Client: The target is a YigF family translation initiation factor from Alphaproteobacteria: MTRAKVPVNNSWGEAIGYSRAIRAGNIIIVSGTTATGPDGSLHPGDAEGQTIEILDRIGAVLRELDASIDDVVETRIFLRNMSDWEAVGKAHGAVFDKIRPSTTMVQAGALIDDSLLVEIAATAILAD

The starting nanobody, numbered sequentially along its chain, is: QVQLVESGGGSVQPGESLRLSCQASGRTFSKLVMAWYRQAPGKQRELVARITIAGTPEYGDSAWGRFTISRDNTRNTVYLQMTSLNVEDTAVYYCNGINNFARKSDPNYEYWGRGTQVTVSS

Predicted structure:
Amino acid sequence: MTRAKVPVNNSWGEAIGYSRAIRAGNIIIVSGTTATGPDGSLHPGDAEGQTIEILDRIGAVLRELDASIDDVVETRIFLRNMSDWEAVGKAHGAVFDKIRPSTTMVQAGALIDDSLLVEIAATAILAD
Amino acid sequence: QVQLVESGGGSVQPGESLRLSCQASGRTFSKLVMAWYRQAPGKQRELVARITIAGTPEYGDSAWGRFTISRDNTRNTVYLQMTSLNVEDTAVYYCNGINNFARKSDPNYEYWGRGTQVTVSS
Repeated sequence: MTRAKVPVNNSWGEAIGYSRAIRAGNIIIVSGTTATGPDGSLHPGDAEGQTIEILDRIGAVLRELDASIDDVVETRIFLRNMSDWEAVGKAHGAVFDKIRPSTTMVQAGALIDDSLLVEIAATAILAD
Repeated sequence: QVQLVESGGGSVQPGESLRLSCQASGRTFSKLVMAWYRQAPGKQRELVARITIAGTPEYGDSAWGRFTISRDNTRNTVYLQMTSLNVEDTAVYYCNGINNFARKSDPNYEYWGRGTQVTVSS
């Protein structure tokens, strides 16, 4: 089965050996996405703002693979601090209110950078 | 349906400033990544500045240090403050909005304004 990949565009991706996203047939898996900017996180201290950036980035990647946010069936949300659950949930809900994917939200031990509060992975399945 | 309407263009002398505005109709402005592009005669259209839904700006090489993009979601408006203008900045400036949540085939995916002329001449 031939797979379509969206490559990472940073030197970190070369070292780890991963794709930004993969489409295999009608299934798309989007790698964990953060609000990483040039100098750490965009919107430091602002979990809602970071989530808005993350979901916009996920949407753009899905569009590159001829899909959209409407195709998302699962989100997995990793929080640095569980106390951010409501701010993150608000931003997630604003995008997914009608789509209502299966969602996991848990606290992680760490994210790759101390300024990152949220990381989200997504799975999409295209209808015929 | 979203329509984008630019304003604030005009003729100025080198070294002067202009502020461009782009107002969106409809309720989707807050879901759009907004941008300014420009096209000079005989040139390809190029990105000037972009601003994400959450307000993060990005600038093209020609705008770096001289132009500032901002947005006001309560007024459905994106701005481009241009300073230290020179003759090379003469172009039609276009407002653009992209809904990253939409599929490319969706008519609600991307919006363009008609443009506003900026002319810099001595």

Consultant: All structures and binding changes here are computed predictions, with no experiment behind them.

Client: The first mutant changes the binder's alanine 54 to threonine and tyrosine 109 to aspartate. What happens?

Consultant: Computed binding goes up, and this becomes the working design. In CDR2, Ala54 rests against target His43, Ile52 and Glu53; Thr54 stays against Ile52 and hydrogen-bonds to His43. In CDR3, Tyr109 only leans on target Arg63, whereas Asp109 adds a salt bridge. These gains may outweigh bonds lost elsewhere, including binder Arg103's bridge to target Asp71, but neither swap can take sole credit.

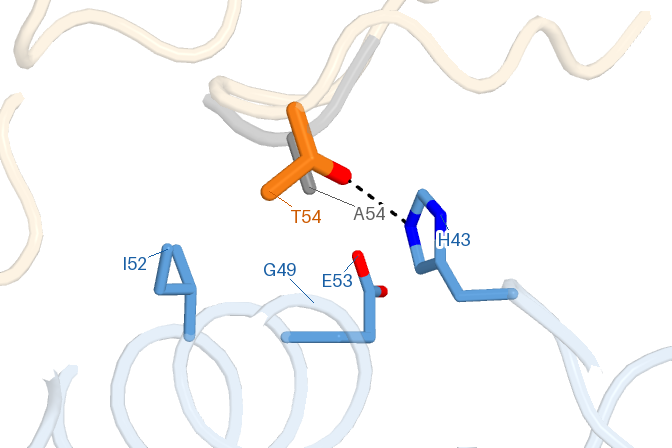
Alanine 54 to threonine near target His43 and Ile52, with the old side chain gray, the new orange and target residues blue. In every panel, a dashed line is a polar contact in that particular model; the text follows the consensus of the predictions, so the two can differ.

Client: What about threonine 52 to histidine?

Consultant: Computed binding holds steady, so Thr52 stays. Both side chains touch target Glu53 from CDR2, and histidine adds a hydrogen bond to it. That bond may barely repay the cost of displacing water.

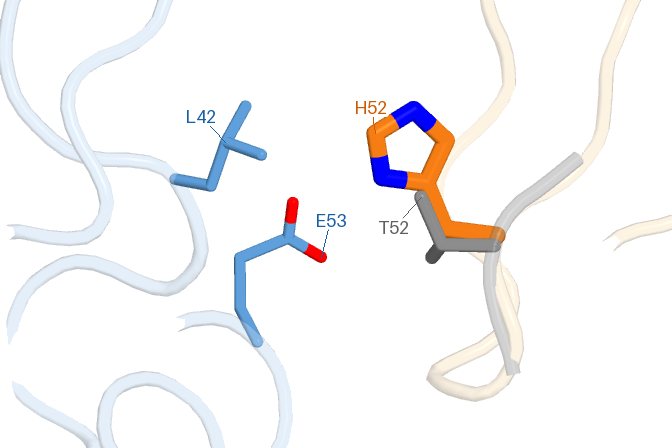
Threonine 52 to histidine beside target Leu42 and Glu53.

Client: And threonine 52 to isoleucine, phenylalanine 101 to leucine, arginine 103 to tyrosine and aspartate 109 to valine?

Consultant: Computed binding goes down, and none is kept. Ile52 of the binder still touches target Glu53, but in CDR3, Leu101 loses phenylalanine's contacts with target Leu55 and Asp56. Uncharged Tyr103 and Val109 give up salt bridges to target Asp70 and Arg63, respectively. Any of these losses could contribute.

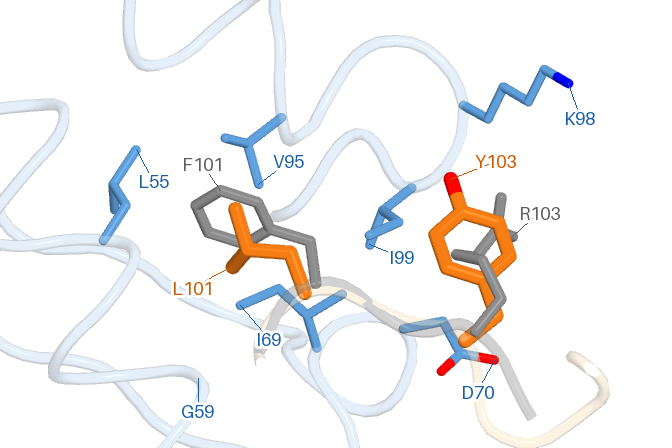
Arginine 103 to tyrosine and phenylalanine 101 to leucine, with target Leu55, Ile69, Asp70 and Val95.

Client: Suppose we change isoleucine 53 to valine, threonine 56 to isoleucine, asparagine 100 to histidine and aspartate 109 to alanine.

Consultant: There is little change in computed binding, and the working design stands. Val53 trades target Ile52 for Asp56, binder Ile56 lies against target Leu42 and His43, and His100 preserves the hydrogen bond to target Asp56. Ala109 loses the Arg63 bridge, a loss perhaps offset by new CDR3 hydrogen bonds to the target's backbone at Asp66 and Ile69.

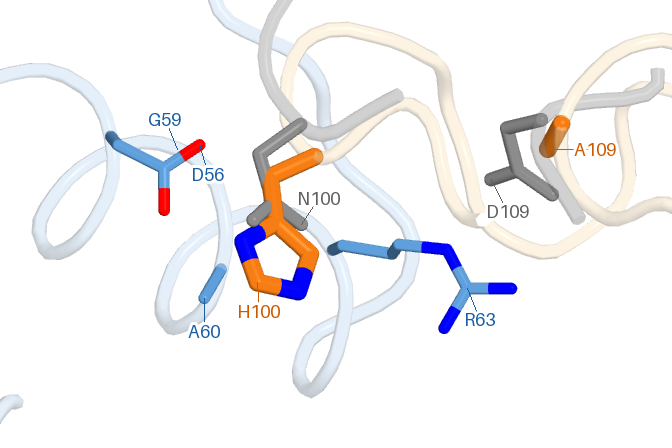
Asparagine 100 to histidine and aspartate 109 to alanine, with target Asp56, Ala60 and Arg63.

Client: How does threonine 52 to lysine fare?

Consultant: It raises computed binding, so Lys52 joins the working design. Threonine merely touches target Glu53, while lysine also forms a salt bridge with it, though near the like charge of target Arg57. Since histidine's hydrogen bond makes no clear difference, the full positive charge probably supplies the benefit.

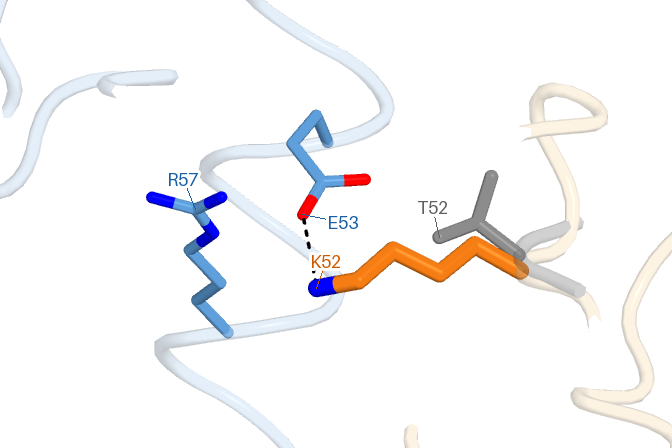
Threonine 52 to lysine with target Glu53 and Arg57.

Client: What of isoleucine 53 to phenylalanine, threonine 56 to asparagine, arginine 103 to tyrosine and glutamate 110 to glutamine?

Consultant: Computed binding falls sharply, and the mutant is dropped. It cannot be placed reliably on the target, so its contacts are unknown. A ring may be too bulky where Ile53 meets target Ile52, and tyrosine cannot reproduce Arg103's salt bridge to target Asp70.

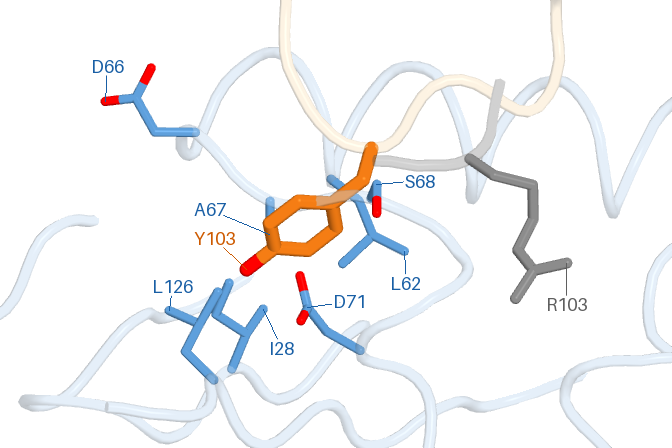
Arginine 103 to tyrosine, overlaid on the working design's pose, with target Asp66, Ser68 and Asp71.

Client: Take isoleucine 53 to valine, threonine 56 to tyrosine, isoleucine 98 to glutamate and proline 107 to glycine.

Consultant: Computed binding rises, and all four swaps carry forward. Where Ile98 in CDR3 only touches target Arg63, Glu98 forms a salt bridge, joining Asp109 around that positive charge. Val53 moves from target Ile52 to Asp56, Tyr56 keeps the contact with target Leu42, and position 107 still has no lasting partner. Binder Arg103 also leaves target Asp70 for the backbone of Asp66. The added bridge is a plausible cause, but it isn't tested alone.

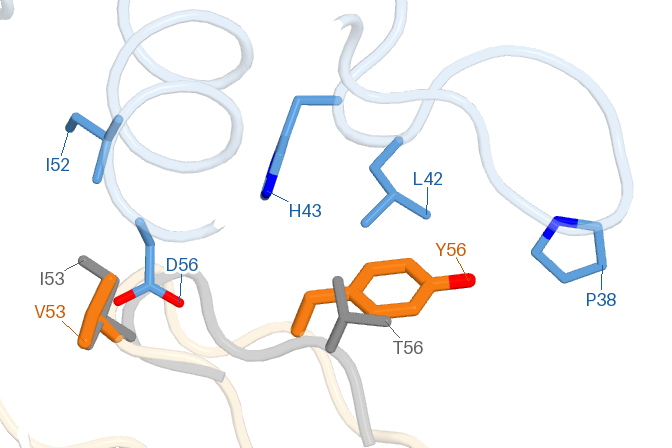
Threonine 56 to tyrosine and isoleucine 53 to valine, with target Leu42, Ile52 and Asp56.

Client: What follows from valine 53 to tyrosine with aspartate 109 to glutamate?

Consultant: A large drop in computed binding, so neither stays. Tyr53 leaves target Asp56 for Val95, and binder Lys52 loses close contact with target Leu42 and Glu53 while pairing with Asp56. Glu109 touches target Arg63 without the salt bridge. Both loops seem disturbed.

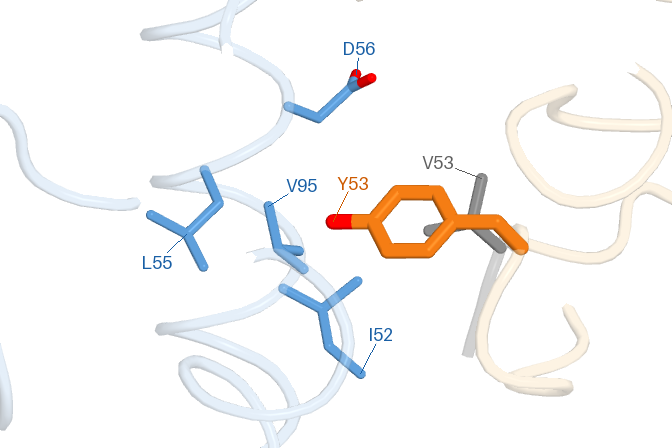
Valine 53 to tyrosine near target Asp56 and Val95, with the previous binder overlaid on the new pose.

Client: And glycine 107 to alanine with aspartate 109 to tyrosine?

Consultant: This pair lowers computed binding and is set aside. Position 107 has no stable target contact either way. Tyr109 touches target Arg63 but cannot pair with its charge, and binder Glu98 fits less closely against that arginine, making position 109 the likelier cause.

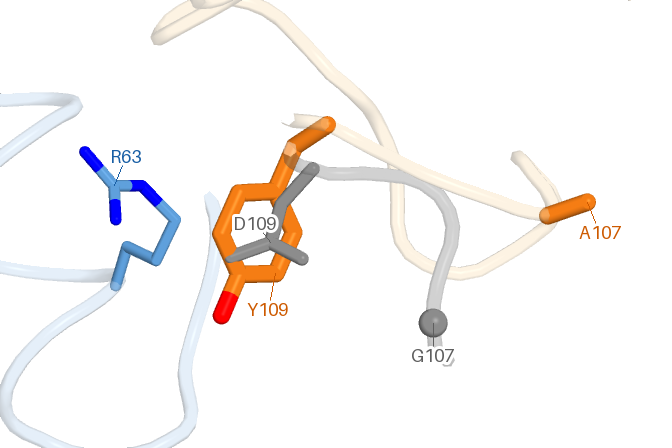
Aspartate 109 to tyrosine and glycine 107 to alanine, with target Arg63.

Client: What does arginine 103 to glycine do alone?

Consultant: Computed binding goes down steeply, so Arg103 stays. The arginine lies along the target's Asp66, Ala67 and Ser68 loop, hydrogen-bonds to the Asp66 backbone and forms a salt bridge with Asp71. The mutant has no dependable bound structure. Glycine removes the whole side chain and may loosen CDR3, suggesting that Arg103 is an anchor.

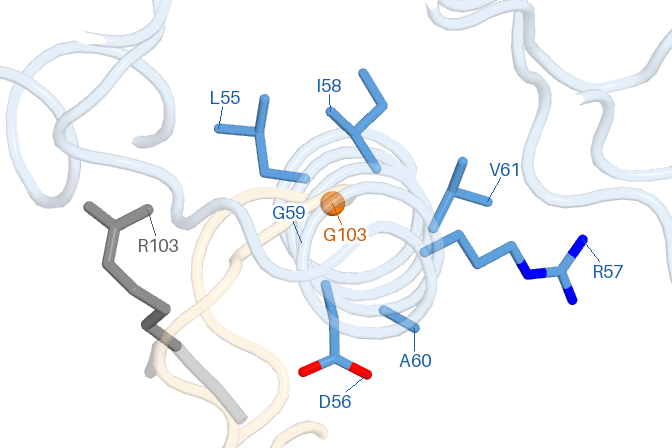
Arginine 103 to glycine, overlaid on the working design's pose, with target Leu55 through Val61.

Client: Consider lysine 52 to arginine, threonine 54 to leucine, phenylalanine 101 to tyrosine and aspartate 109 to proline.

Consultant: Computed binding is much lower, and the working design is unchanged. Arg52 bridges target Glu53 and now Asp56, but Leu54 loses the hydrogen bond to target His43, and Pro109 the bridge to Arg63. Tyr101 bonds to the backbone of target Ile52 while losing Gly59 and Ile69. The new polar contacts apparently fail to compensate, though the blame can't be divided.

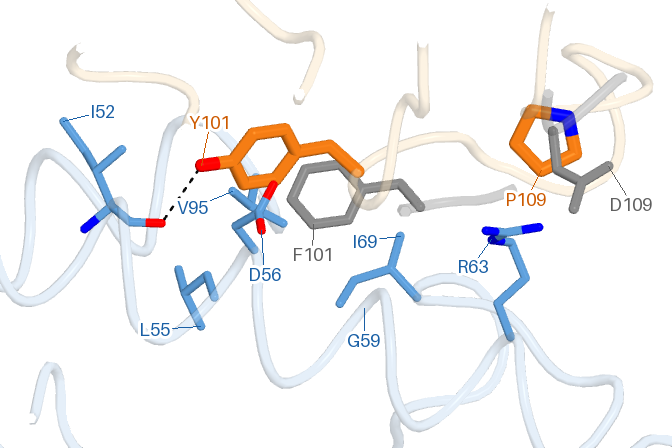
Phenylalanine 101 to tyrosine and aspartate 109 to proline, with target Ile52, Leu55, Arg63 and Val95.

Client: How about threonine 54 to glycine, glutamate 98 to glutamine, phenylalanine 101 to tyrosine and aspartate 109 to glutamate?

Consultant: Computed binding drops a long way, and nothing is adopted. The mutant's placement is too uncertain to read contacts from. The swaps remove the hydroxyl facing target His43, alter both acids at target Arg63 and add polarity beside target Leu55 and Val95, any of which might matter.

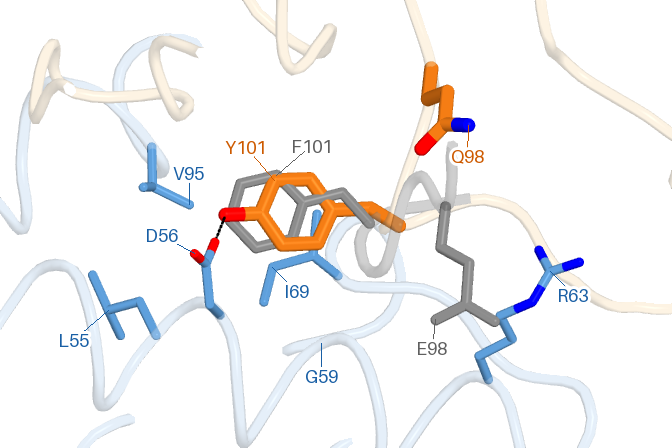
Phenylalanine 101 to tyrosine and glutamate 98 to glutamine, with target Leu55, Arg63 and Val95.

Client: And threonine 54 to serine with alanine 102 to tryptophan?

Consultant: They send computed binding far down and are discarded. Ser54 still hydrogen-bonds to target His43, adding Glu53 but losing Ile52. In CDR3, Ala102 only grazes the target, whereas Trp102 presses on its Ser68. The binder shifts, and its Phe101 loses target Ile69, perhaps because tryptophan needs more room than this spot offers.

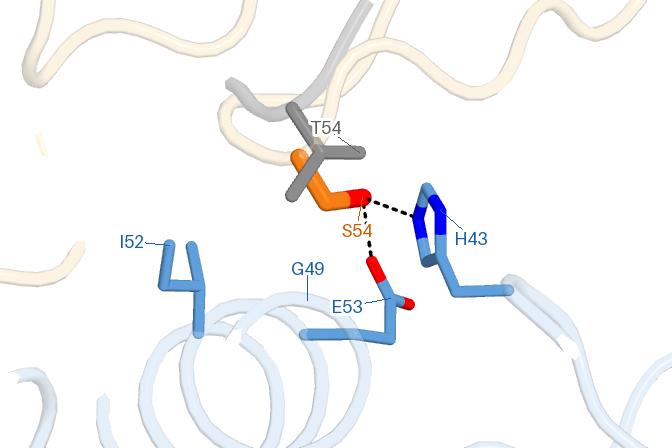
Threonine 54 to serine with target His43, Ile52 and Glu53.

Client: What about aspartate 109 to glutamate by itself?

Consultant: Computed binding goes down heavily, so Asp109 remains. Despite its identical charge, the longer glutamate loses the salt bridge and scarcely meets target Arg63, and binder Asn100 loses its hydrogen bond there too. Some mutants with uncharged residues at 109 suffer less, so the missing bridge seems only part of the explanation. The extra length may upset the arrangement around Arg63.

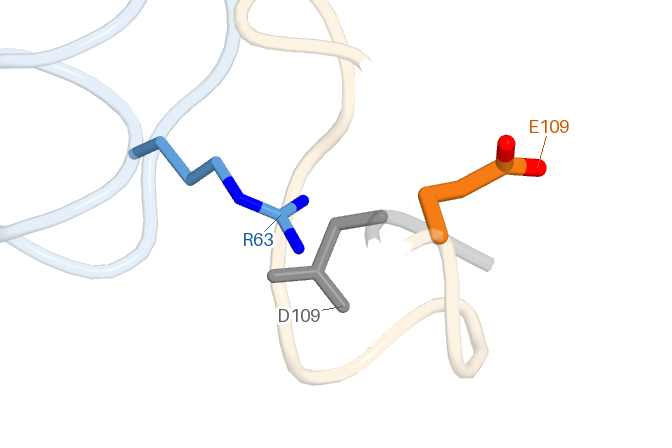
Aspartate 109 to glutamate beside target Arg63.

Client: And valine 53 to tyrosine by itself?

Consultant: The fall in computed binding is large, and Val53 is retained. Tyrosine contacts target Ile52 instead of Asp56, and neighboring binder Lys52 again loses its snug fit against target Leu42 and Glu53 while bridging to Asp56. The ring probably forces CDR2 to sit differently.

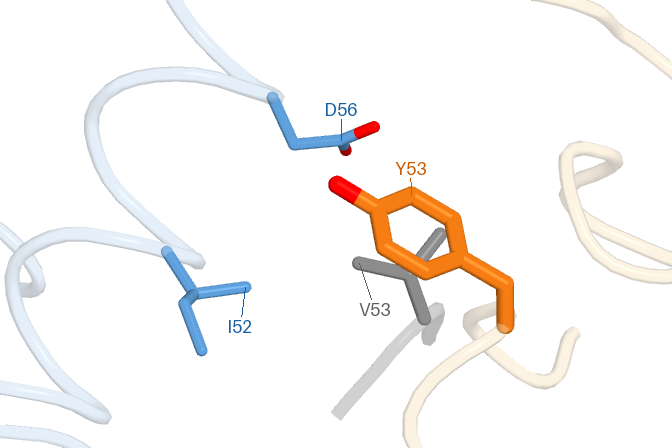
Valine 53 to tyrosine with target Ile52 and Asp56.

Client: What happens with glutamate 98 to aspartate, asparagine 99 to tryptophan, arginine 103 to histidine and aspartate 109 to methionine?

Consultant: Computed binding plunges, and the working design stays. With no trustworthy complex, only the old contacts offer clues. One acid at target Arg63 is shortened and the other removed, a large ring replaces an asparagine that only brushes it, and the arginine pairing with target Asp71 is gone.

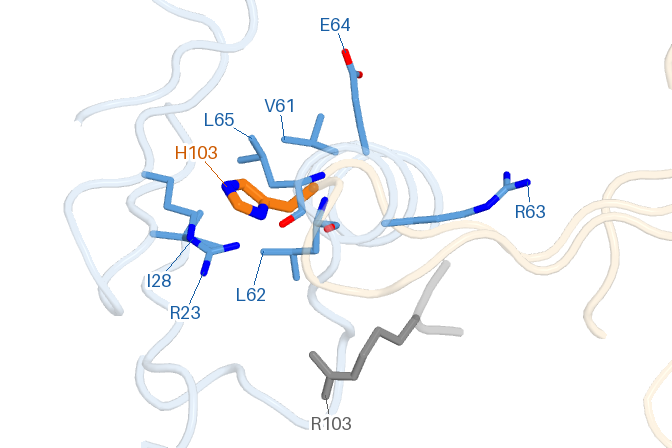
Arginine 103 to histidine, overlaid on the working design's pose, with target Val61 through Leu65.

Client: Suppose we change valine 53 to isoleucine, tyrosine 56 to threonine, asparagine 99 to aspartate and aspartate 109 to tyrosine.

Consultant: Computed binding declines, so these are left out. Ile53 adds target Ile52 to the Asp56 contact, Thr56 keeps target Leu42, and Asp99 bonds to target Arg63 through its backbone. Tyr109 forfeits the salt bridge, however, and the acid at 99 does not replace it, which may explain the decline.

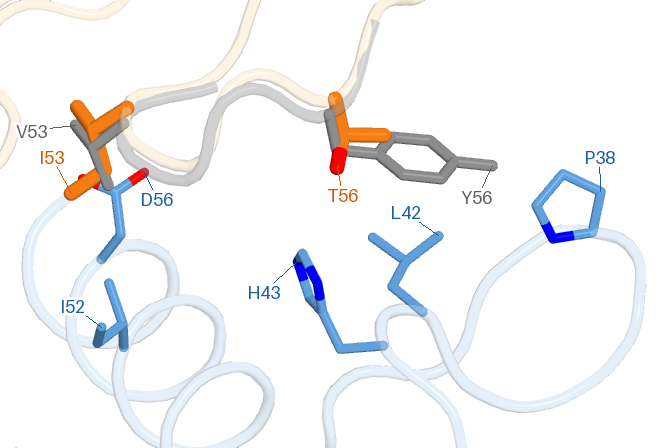
Tyrosine 56 to threonine and valine 53 to isoleucine, with target Leu42, Ile52 and Asp56.

Client: What of valine 33 to lysine, glutamate 98 to aspartate, asparagine 100 to lysine and phenylalanine 101 to glycine?

Consultant: Computed binding goes far down, and the mutant is not kept. How it would sit is unresolved. Val33 in CDR1 hardly reaches the target, but Asn100 hydrogen-bonds to target Asp56 and Arg63, and Phe101 covers target Leu55, Ile69 and Val95. Removing that ring while putting a positive charge and a shorter acid near Arg63 could undo the center of the interface.

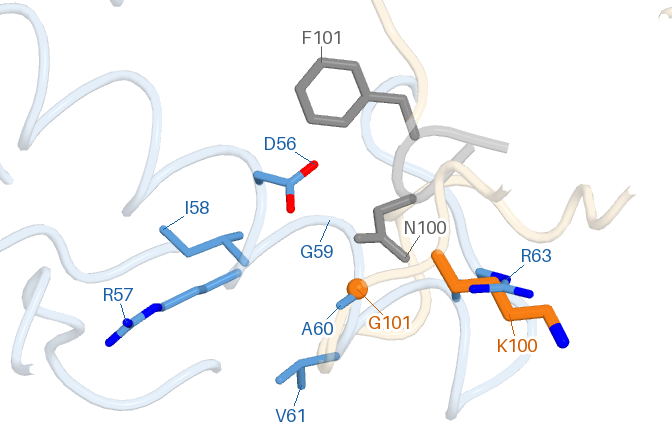
Phenylalanine 101 to glycine and asparagine 100 to lysine, overlaid on the working design's pose, with target Asp56, Gly59 and Arg63.

Client: Which design comes out best overall?

Consultant: The working design carrying Lys52, Val53, Thr54, Tyr56, Glu98, Gly107 and Asp109. Its modeled interface is confident, and its computed binding is far above the starting nanobody's: QVQLVESGGGSVQPGESLRLSCQASGRTFSKLVMAWYRQAPGKQRELVARIKVTGYPEYGDSAWGRFTISRDNTRNTVYLQMTSLNVEDTAVYYCNGENNFARKSDGNDEYWGRGTQVTVSS

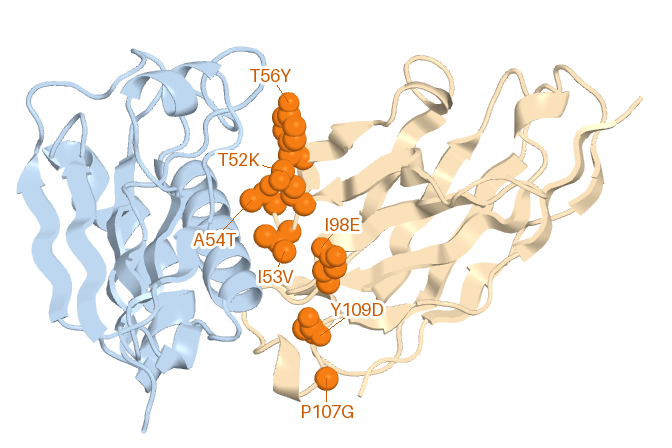
The whole final complex, with the target pale blue, the binder pale orange and side chains that differ from the start as orange spheres.

Client: So what does this target want from a binder?

Consultant: The predictions favor complementary charges with suitable reach: lysine at 52 for target Glu53, glutamate at 98 and aspartate at 109 for target Arg63, and arginine at 103 for the target's Asp66 loop and Asp71. Single swaps support the choices at 52, 103 and 109, along with a compact side chain at 53.

On the less direct evidence of combined swaps, they also favor phenylalanine at 101 on the target's hydrophobic Leu55, Ile69 and Val95, a small hydrogen-bonding residue at 54 for target His43, and a hydrogen-bonding residue at 100 for target Asp56. They argue against tyrosine at 53, glycine at 103, glutamate at 109 and probably bulk at 102.